Mutations in a minibinder directed at a fimbrial protein

The binder covered a stretch of β-strands and adjoining loops on its target, a fimbrial protein from Enterobacteriaceae. In the starting model, the strand of the 79-residue minibinder ran between target strands and hydrogen-bonded to their backbones, while two helices lay over the neighbouring surface. All structures and binding effects described here came from prediction rather than laboratory measurement.

Target sequence: MTLEGIITNSTCDVSVNNGLATLNVGVYKASSFTPNTQQGSVALPVELTNCADETGALIIQGQSASSDPSKQLFTAATGDTVGFMIKDANDVQVAESQNVALDVTSADTNSYSFNVGMGTTDATPAAGSYSVPVTVAYIVN

Starting binder sequence: SEEEERDARRFFRLQARVGRLQRRLRAALRAGDEDRARRLRRRVRRVNRRMDAIMERLAAEPGWVVAGVPLPGGDDDDD

Here is the predicted structure of the unmutated complex.
């Protein structure tokens, strides 16, 4: 999974994955996937600094699969059926651009961690190597 | 095969090590300890390269789905 921190507007500085550009998510047998179900879980830490006291939300931006109307499968192209799935800190599945509520304070560093895995909408996903860029953003209410 | 299964187990052991190194890296960054952060970042990249090698081997075999590829042009130069 290729990761990008975005340039936020002036409310906070966002650091994704401690500034590391990639996250190695997993190696899985193609036969181990259940459609629409996240396989695996690796932490994706997010830190927000230089914040004002604000109410808002984290969102994950990227390309979602057209075969997944819930928009929970992040893929390199809309026609792909294999990609990445992401859960919030409460282990709840996150859709593309879905608000994950997080209030921040000016007192210090605000931390959040997503859990990243792989997923498919196809019962027989093609074997191979997969990498999908996503962006993490913070949006003030 | 059993060799591929051993590679997969090794991948996840290395992933756990990356997680522990990442927590130490975060602590060094918060403390402003730039030398320690640089050393820890190099260690994380070194472990990631071992994971990349496993992913490359498994991707060459039928039946494996692997995720996580270093970006072309990343700063994976000398440690």
């Amino acid at each position: 999974m290729t990761l990008e921190g975005i340039i936020t507007n002036s409310t906070c500085d966002v650091s994704v994955n401690n500034g590391l550009a990639t996250l190695n998510v997993g190696v899985y047998k193609a036969s181990s996937f259940t459609p629409n179900t996240q396989q695996g879980s690796v932490a994706l830490p997010v830190e927000l600094t230089n914040c004002a006291d604000e109410t808002g939300a984290l969102i994950i931006q990227g390309q979602s699969a057209s075969s997944d109307p819930s928009k929970q499968l992040f893929t390199a192209a809309t026609g792909d059926t294999v990609g990445f799935m992401i859960k919030d800190a409460n282990d709840v599945q996150v859709a593309e651009s879905q608000n994950v509520a997080l209030d921040v304070t000016s007192a210090d560093t605000n931390s959040y961690s997503f859990n990243v895995g792989m997923g498919t909408t196809d019962a027989t996903p093609a074997a191979g190597s997969y990498s999908v860029p996503v962006t993490v953003a913070y949006i003030v209410n | 095969s059993e060799e591929e299964e051993r590679d997969a187990r090794r991948f996840f052991r290395l992933q756990a090590r990356v997680g522990r190194l990442q927590r130490r890296l975060r602590a060094a960054l918060r403390a402003g300890d730039e030398d320690r952060a640089r050393r820890l970042r190099r260690r994380v990249r070194r472990v990631n390269r071992r994971m990349d090698a496993i992913m490359e081997r498994l991707a060459a075999e039928p039946g494996w789905v692997v995720a996580g590829v270093p970006l072309p042009g990343g700063d994976d130069d000398d440690d």

A script chose the mutations, and each variant was built on, and compared with, the best design so far. Mutated residues always belong to the binder, and the partners they touched to the target.

The first variant combined p.Gln15Tyr and p.Met55Gln. Gln15, in the first helix, had hydrogen-bonded to the backbone of target Asn24 and Val25, and Met55, in the second, had rested on Asn24. Engagement with the target was predicted to be greatly impaired. Tyr15 bonded to the Ala43 backbone instead, and Gln55 only grazed the target, so both helices probably lost purchase around Asn24.

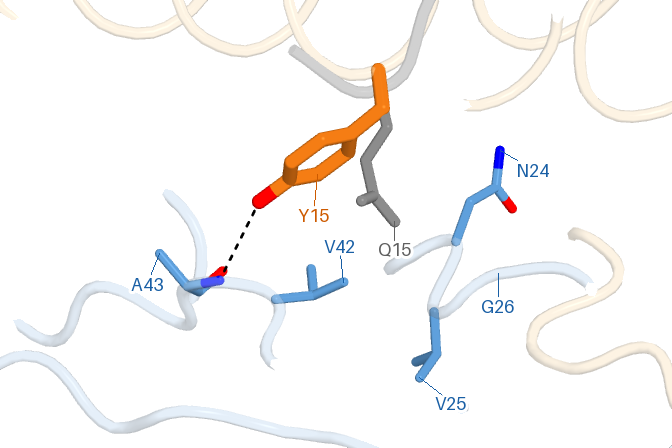
Binder p.Gln15Tyr near target Asn24, Val25 and Ala43, with the old side chain gray, the new one orange and target residues blue. Dashes in these pictures mark polar contacts in a single prediction; the text follows the consensus of the predictions, so the two can differ.

Next came p.Arg30Ala, p.Val66Pro and p.Gly74Ala. Helical Arg30 had formed a salt bridge with target Glu47, strand residue Val66 had backbone bonds to Gly128 and Tyr130, and loop residue Gly74 had no steady partner. This was probably a much worse binder. The salt bridge and the Gly128 bond disappeared, and Ala74 added little. Proline lacks an amide hydrogen, which plausibly disrupted strand pairing.

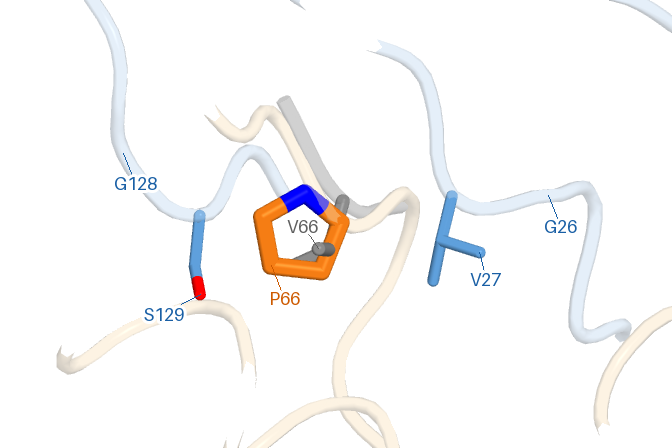
Binder p.Val66Pro beside target Val27, Gly128 and Ser129.

Another variant carried p.Gln22Met, p.Pro70Lys and p.Leu71Phe. Helical Gln22 had hydrogen-bonded to target Asn17 and Asn18, Pro70 at the strand's end had brushed Thr22, and Leu71 had touched Thr2. The combination was predicted to strengthen binding and was carried forward. Met22 lay against the Asn17–Leu20 loop, Lys70 made backbone bonds with Val132 and Val134, and Phe71 settled among Val16, Leu23, Leu44 and Val134. Longer strand pairing and burial of the ring could both have contributed.

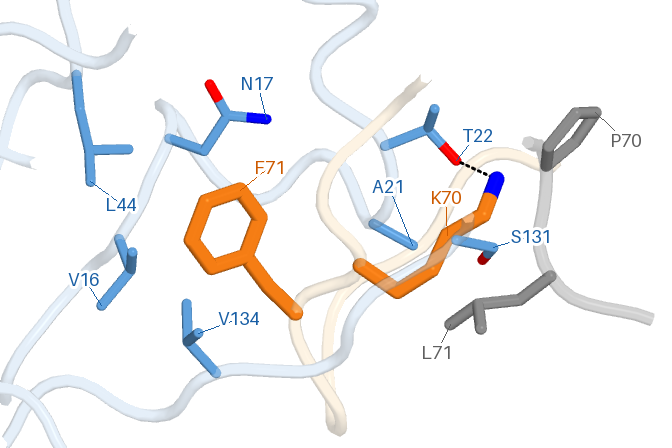
Binder p.Leu71Phe and p.Pro70Lys near target Val16, Thr22, Leu44 and Val134, with the old binder laid onto the new pose.

In the first helix, p.Arg26Tyr and p.Leu29Arg replaced an arginine salt-bridged to target Glu47 and a leucine touching Asn18. The modelled interaction kept about the strength of the best design so far, which was retained. Arg29 took over the bridge to Glu47 from binder Arg26 and Arg30 and bonded to Ser15 and Asn18, apparently an even exchange.

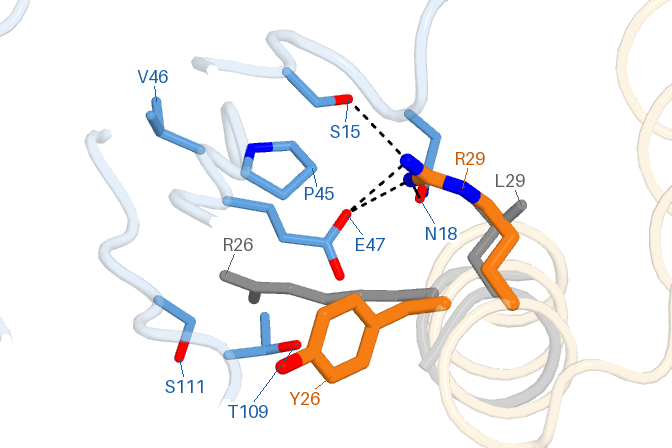
Binder p.Arg26Tyr and p.Leu29Arg near target Ser15, Asn18 and Glu47.

The mutations p.Gln15Val, p.Val65Ala and p.Lys70Glu were tested together. Gln15 had bonded to the target backbone, Val65 in the strand had touched Ala30, Phe33, Met118 and Tyr130, and Lys70 had bonded to Thr22. The predicted effect was unfavorable. Glu70 kept its predecessor's bonds, but Val15 could offer no side-chain hydrogen bond and Ala65 reached only Phe33 of that hydrophobic group, making these the likelier causes.

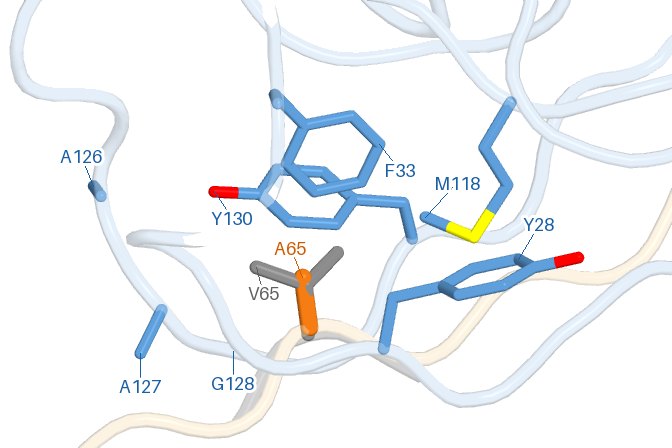
Binder p.Val65Ala near target Phe33, Met118 and Tyr130.

The next variant introduced p.Arg26Thr, p.Gly68Asn and p.Val69Ile. Besides the Arg26 bridge to target Glu47, these affected Gly68, paired with Tyr130 and Val132, and Val69, which touched Phe84 and Val134. Engagement was expected to be enhanced, and all three were kept. Thr26 bonded to Asn18, Asn68 added a bond to Ser131, and Ile69 reached Val25 and Val116. The strand may have gained from presenting a polar group on one face and more hydrocarbon on the other.

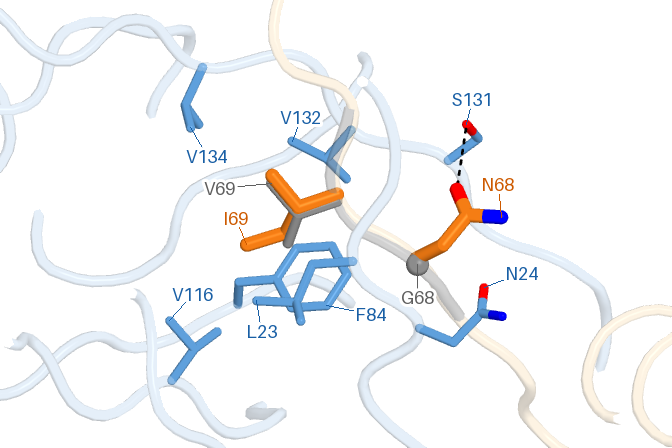
Binder p.Gly68Asn and p.Val69Ile near target Phe84, Val116 and Ser131.

With p.Phe11Asp, p.Asp52Asn and p.Val66Leu, the changes fell on a first-helix ring covering target Asn24 to Val27, a second-helix hydrogen bond to Asn24, and a valine touching Val27 and Ser129. The result was probably a far weaker binder. Leu66 kept the old contacts, but Asn52 lost its bond, Asp11 reached only Val27, and binder Phe12 lost its hold. A small charged group was presumably a poor substitute for the ring.

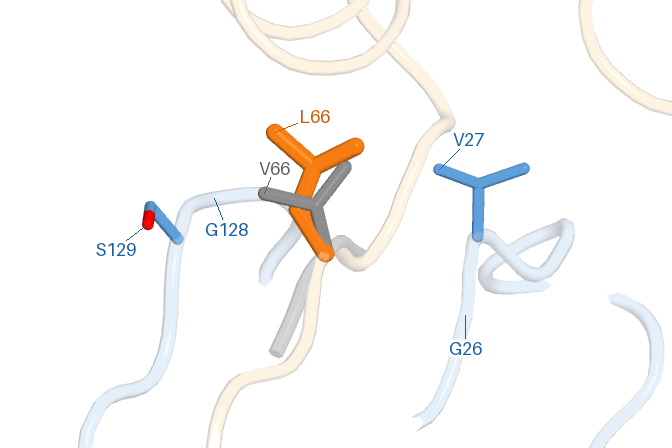
Binder p.Val66Leu beside target Val27, Gly128 and Ser129.

A further variant joined p.Glu5Asn, p.Gln15Trp and p.Ala67Ile. Helical Glu5 had been salt-bridged to target Lys29, Gln15 had bonded to Asn24 and Val25, and Ala67 in the strand had faced Phe84, Met118 and Tyr130. Binding was predicted to weaken. Asn5 still bonded to Lys29, but Trp15 lost the backbone bonds, and Ile67 left Phe84 and Tyr130 for Val25, Val82 and Gly83, perhaps because it was too bulky.

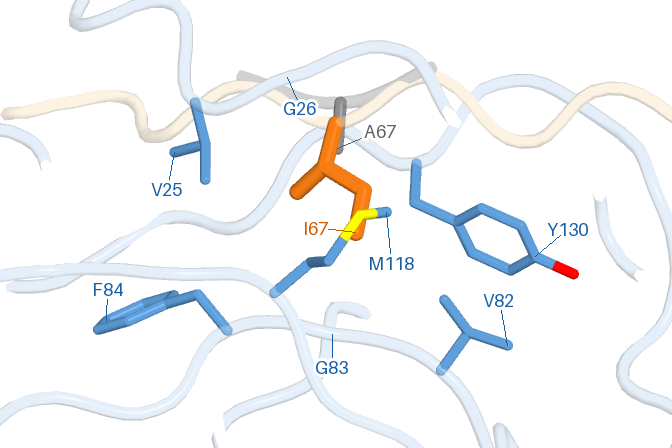
Binder p.Ala67Ile among target Val25, Val82, Phe84 and Met118.

Consecutive strand positions were changed by p.Asn68Lys, p.Ile69Ala and p.Lys70Pro. Asn68 had bonded to target Ser131, Ile69 had touched Val25, Phe84 and Val116, and Lys70 had paired with Val132 and Val134. The computed interaction held roughly its strength, and the variant was not adopted. Lys68 lost the Ser131 bond, Ala69 kept only Phe84 of those neighbours, and Pro70 gave up the pairing. The contacts did not explain this tolerance.

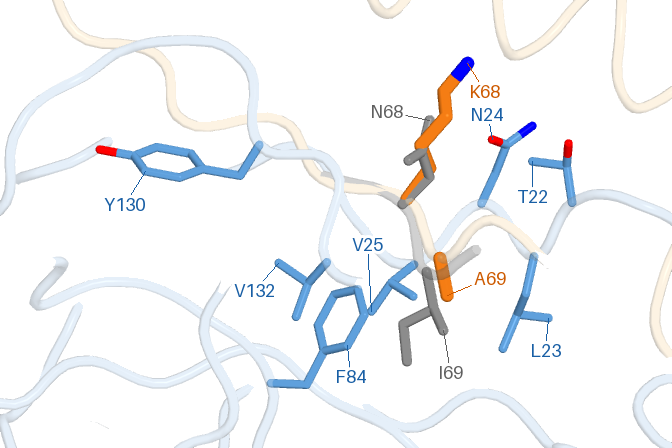
Binder p.Asn68Lys and p.Ile69Ala near target Thr22, Val25 and Phe84.

The set p.Phe11Leu, p.Leu29Tyr and p.Asp76Leu altered the ring over target Asn24 to Val27, the leucine on Asn18, and a tail aspartate bonded to Ala21 and Thr22. Its predicted effect was strongly unfavorable. Tyr29 gained a bond to Asn18, but Leu76 lost the aspartate's bonds, Leu11 reached only Val27, and binder Phe12 again disengaged. Hydrophobicity alone seemed insufficient at position 11.

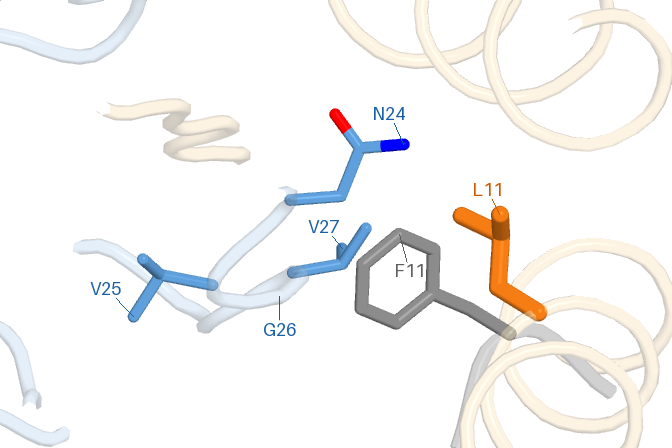
Binder p.Phe11Leu over target Asn24, Val25, Gly26 and Val27.

Then came p.Asn68Phe, p.Ile69Asp and p.Asp75Tyr. Asn68 had bonded to target Ser131 and Val132, Ile69 had occupied the hydrophobic site by Phe84, and Asp75 in the tail had paired with Gly19. Engagement was predicted to be impaired. Tyr75 added a backbone bond to Ala21, but Phe68 lost the pairing with Val132, and Asp69 lost Val25 and Val116. Placing a carboxylate beside Phe84 was probably costly.

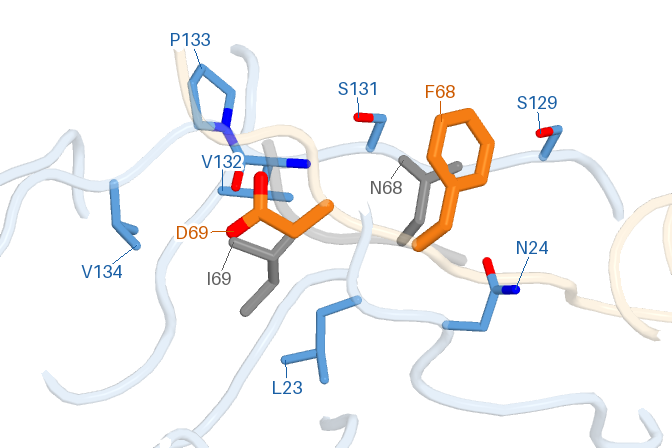
Binder p.Asn68Phe and p.Ile69Asp near target Leu23, Ser131 and Val132.

Another combination was p.Ala8Glu, p.Leu58Asp and p.Val65Phe. In the helices, Ala8 had skimmed target Val27 and Leu58 had leaned on it, while Val65 had sat by Phe33 and Met118. This was probably a worse binder. Phe65 spread toward the Pro125–Ala127 loop but lost Met118, and binder Phe12 and Val66 both lost Val27. Either the larger ring or the acids beside nonpolar Val27 might have been responsible.

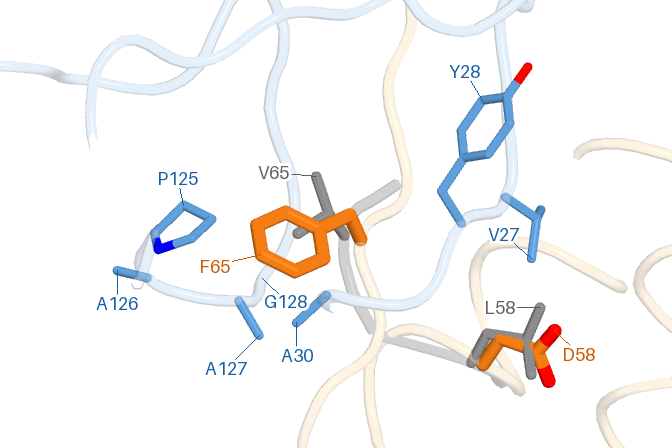
Binder p.Val65Phe and p.Leu58Asp near target Val27, Tyr28 and Pro125 to Gly128.

The variant with p.Phe12Trp, p.Met51Leu and p.Ile69Lys changed a first-helix ring lying on target Gly26 to Tyr28, a second-helix methionine scarcely reaching Asn24, and the isoleucine by Phe84. It was predicted to weaken binding. Trp12 added a bond to the Val27 backbone and Leu51 met Asn24, but Lys69 lost Val25 and Val116. A positive charge probably suited this nonpolar site poorly too.

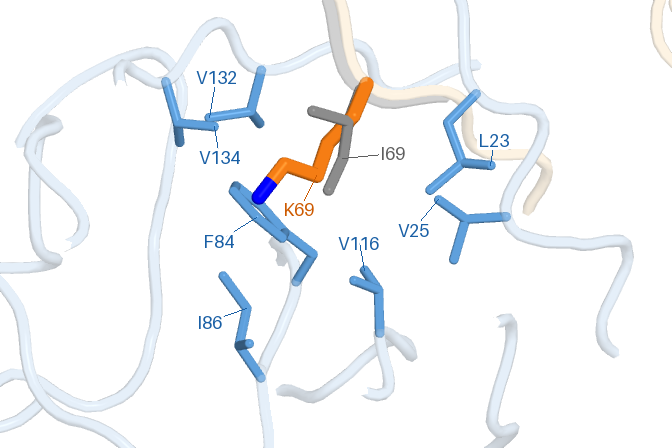
Binder p.Ile69Lys among target Val25, Phe84, Val116 and Val134.

Within the strand, p.Val66Tyr and p.Ile69Leu replaced residues touching target Val27 and Ser129, and Val25, Phe84 and Val116, respectively. The modelled interaction lost strength against the best design so far. Both kept their backbone bonds, Tyr66 additionally touched Gly128, and Leu69 exchanged Val25 for Val132 and Val134. The contacts offered no clear explanation, although β-branched residues generally favor strand geometry.

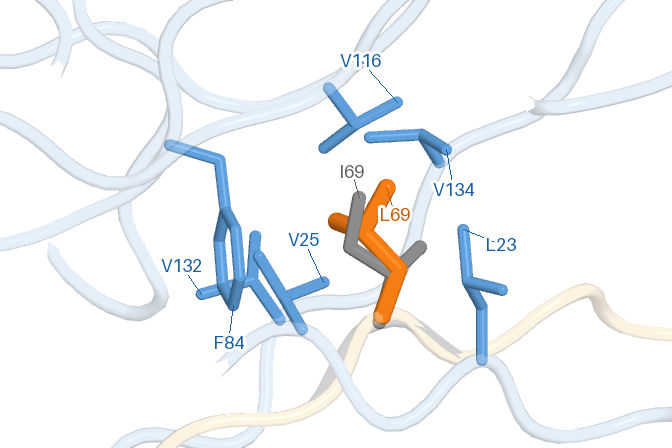
Binder p.Ile69Leu near target Val25, Phe84, Val132 and Val134.

The helical mutations p.Glu5Gly and p.Arg41Thr removed side chains that had formed a salt bridge with target Lys29 and a hydrogen bond to the Asn18 backbone. The predicted effect was about neutral, and they were not kept. Gly5 had no steady contact and Thr41 hardly reached Leu20, suggesting that these peripheral polar links contributed little.

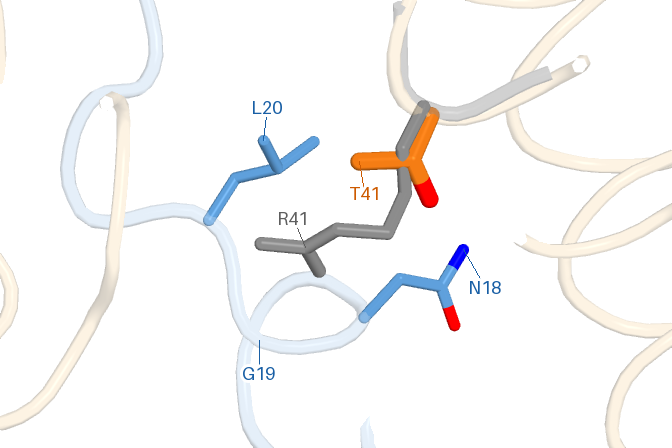
Binder p.Arg41Thr near target Asn18, Gly19 and Leu20.

The strand also received p.Trp64Leu, p.Ala67Ile and p.Ile69Val together. Trp64 had covered target Val27 to Lys29, and Ala67 and Ile69 had both faced Phe84. Engagement was expected to be severely impaired. Leu64 lost Val27 and Tyr28, as did binder Phe12, while Ile67 again left Phe84 and Val69 lost Val25 and Val116. Reduced aromatic cover and crowding at position 67 were both plausible causes.

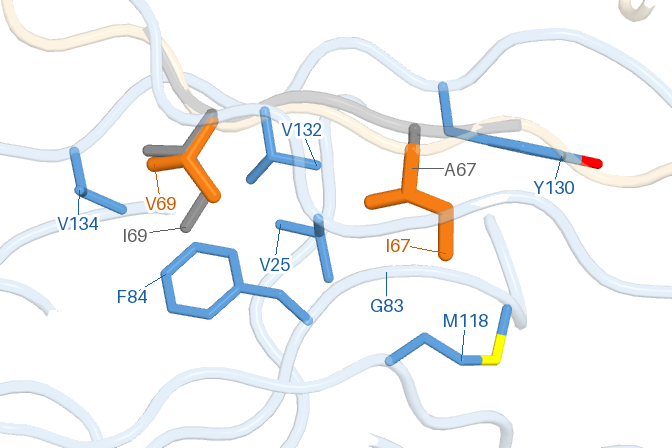
Binder p.Ala67Ile and p.Ile69Val near target Val25, Phe84 and Met118.

Next, p.Asp52Glu and p.Ala67Gly changed the aspartate bonded to target Asn24 and the alanine facing Phe84, Met118 and Tyr130. This was probably a better binder, and it became the best design so far. Glu52 both bonded to and lay against Asn24, which also gained bonds from binder Asn48 and Asn68. Gly67 kept only its backbone pairing with Val25 and Gly26. The longer acid may have reached better, or losing the methyl group may have eased the strand's fit.

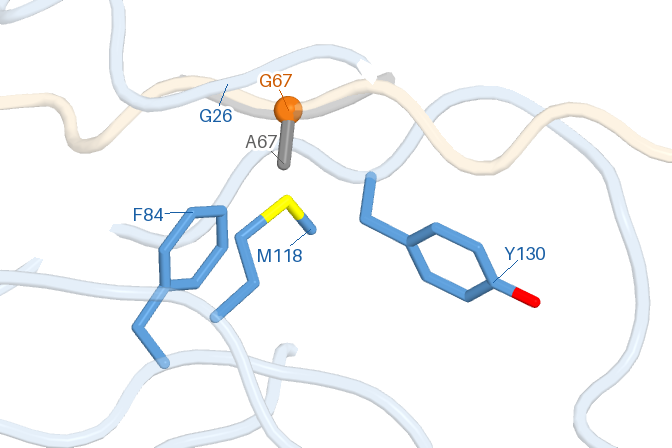
Binder p.Ala67Gly near target Gly26, Phe84, Met118 and Tyr130.

On that background, p.Phe11Tyr, p.Met51Tyr and p.Val65Phe altered the ring over target Asn24 to Val27, the methionine near Asn24, and the valine by Met118. Binding was predicted to weaken. Tyr51 met Asn24 and Tyr11 bonded to the Gly26 backbone, but Tyr11 lost Asn24 and Val25, and Phe65 lost Met118 and Tyr130. Both rings at positions 11 and 65 seemed to fit less well than their predecessors.

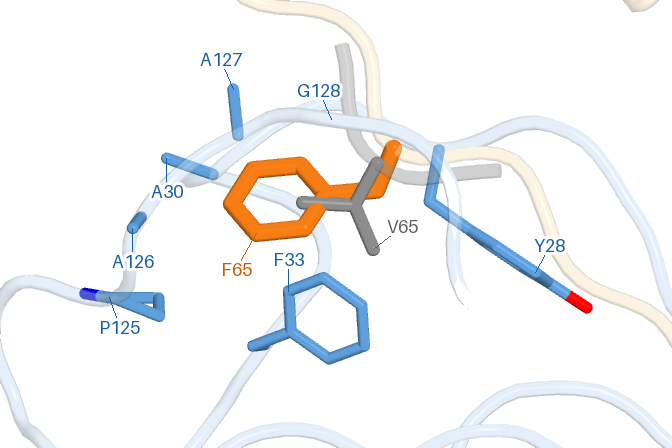
Binder p.Val65Phe near target Tyr28, Phe33 and Pro125 to Gly128.

The mutations p.Phe11Pro, p.Met22Arg and p.Val65Ile affected the same ring and valine, along with the methionine lying on target Asn17, Asn18, Leu20 and Pro45. The computed interaction lost a great deal of strength. Ile65 kept the valine's contacts and added others, whereas Arg22 lost Leu20, Pro11 reached only Val27, and binder Phe12 lost Gly26 and Val27. Proline probably both removed the aromatic cover and disturbed the helix.

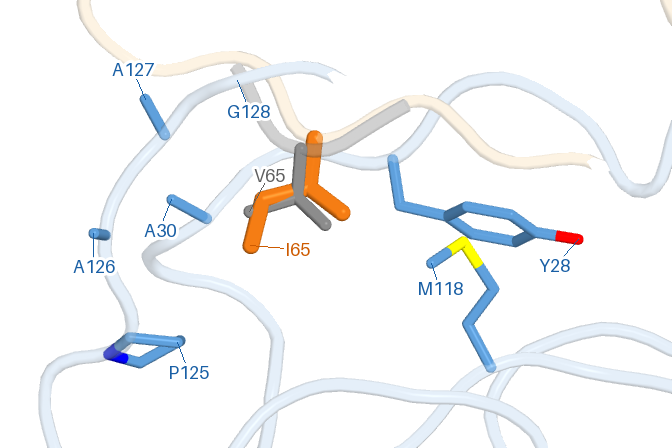
Binder p.Val65Ile near target Ala30, Met118 and Pro125 to Gly128.

The best design overall carried p.Gln22Met, p.Arg26Thr, p.Asp52Glu, p.Ala67Gly, p.Gly68Asn, p.Val69Ile, p.Pro70Lys and p.Leu71Phe. It was predicted to bind far better than the starting design, with a confidently modelled interface.

Final binder sequence: SEEEERDARRFFRLQARVGRLMRRLTAALRAGDEDRARRLRRRVRRVNRRMEAIMERLAAEPGWVVGNIKFPGGDDDDD

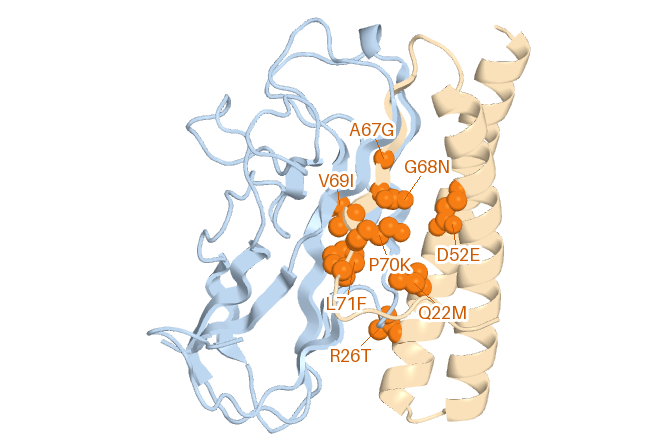
The final complex, with the target pale blue, the binder pale orange and side chains differing from the start shown as orange spheres.

Because mutations always came in groups, preferences at single positions remained inferences. The predictions favored a binder strand, positions 64 to 71, paired with target Ala21 to Tyr28 on one side and Gly128 to Val134 on the other. Along it they favored tryptophan at 64, valines at 65 and 66, a minimal residue at 67, asparagine at 68, an uncharged aliphatic residue such as isoleucine at 69, and phenylalanine at 71 in the pocket by target Leu23 and Leu44. In the helices they favored Phe11 and Phe12 over target Gly26 and Val27, Gln15 for bonding to the target backbone, Met22 against the loop around target Asn18, and Glu52 beside target Asn24.

The predictions disfavored variants that replaced binder Phe11 or Gln15, changed the size of Val65, or placed proline at 66, bulk at 67 or a charge at 69. They were more tolerant of changes to the salt bridges with target Lys29 and Glu47.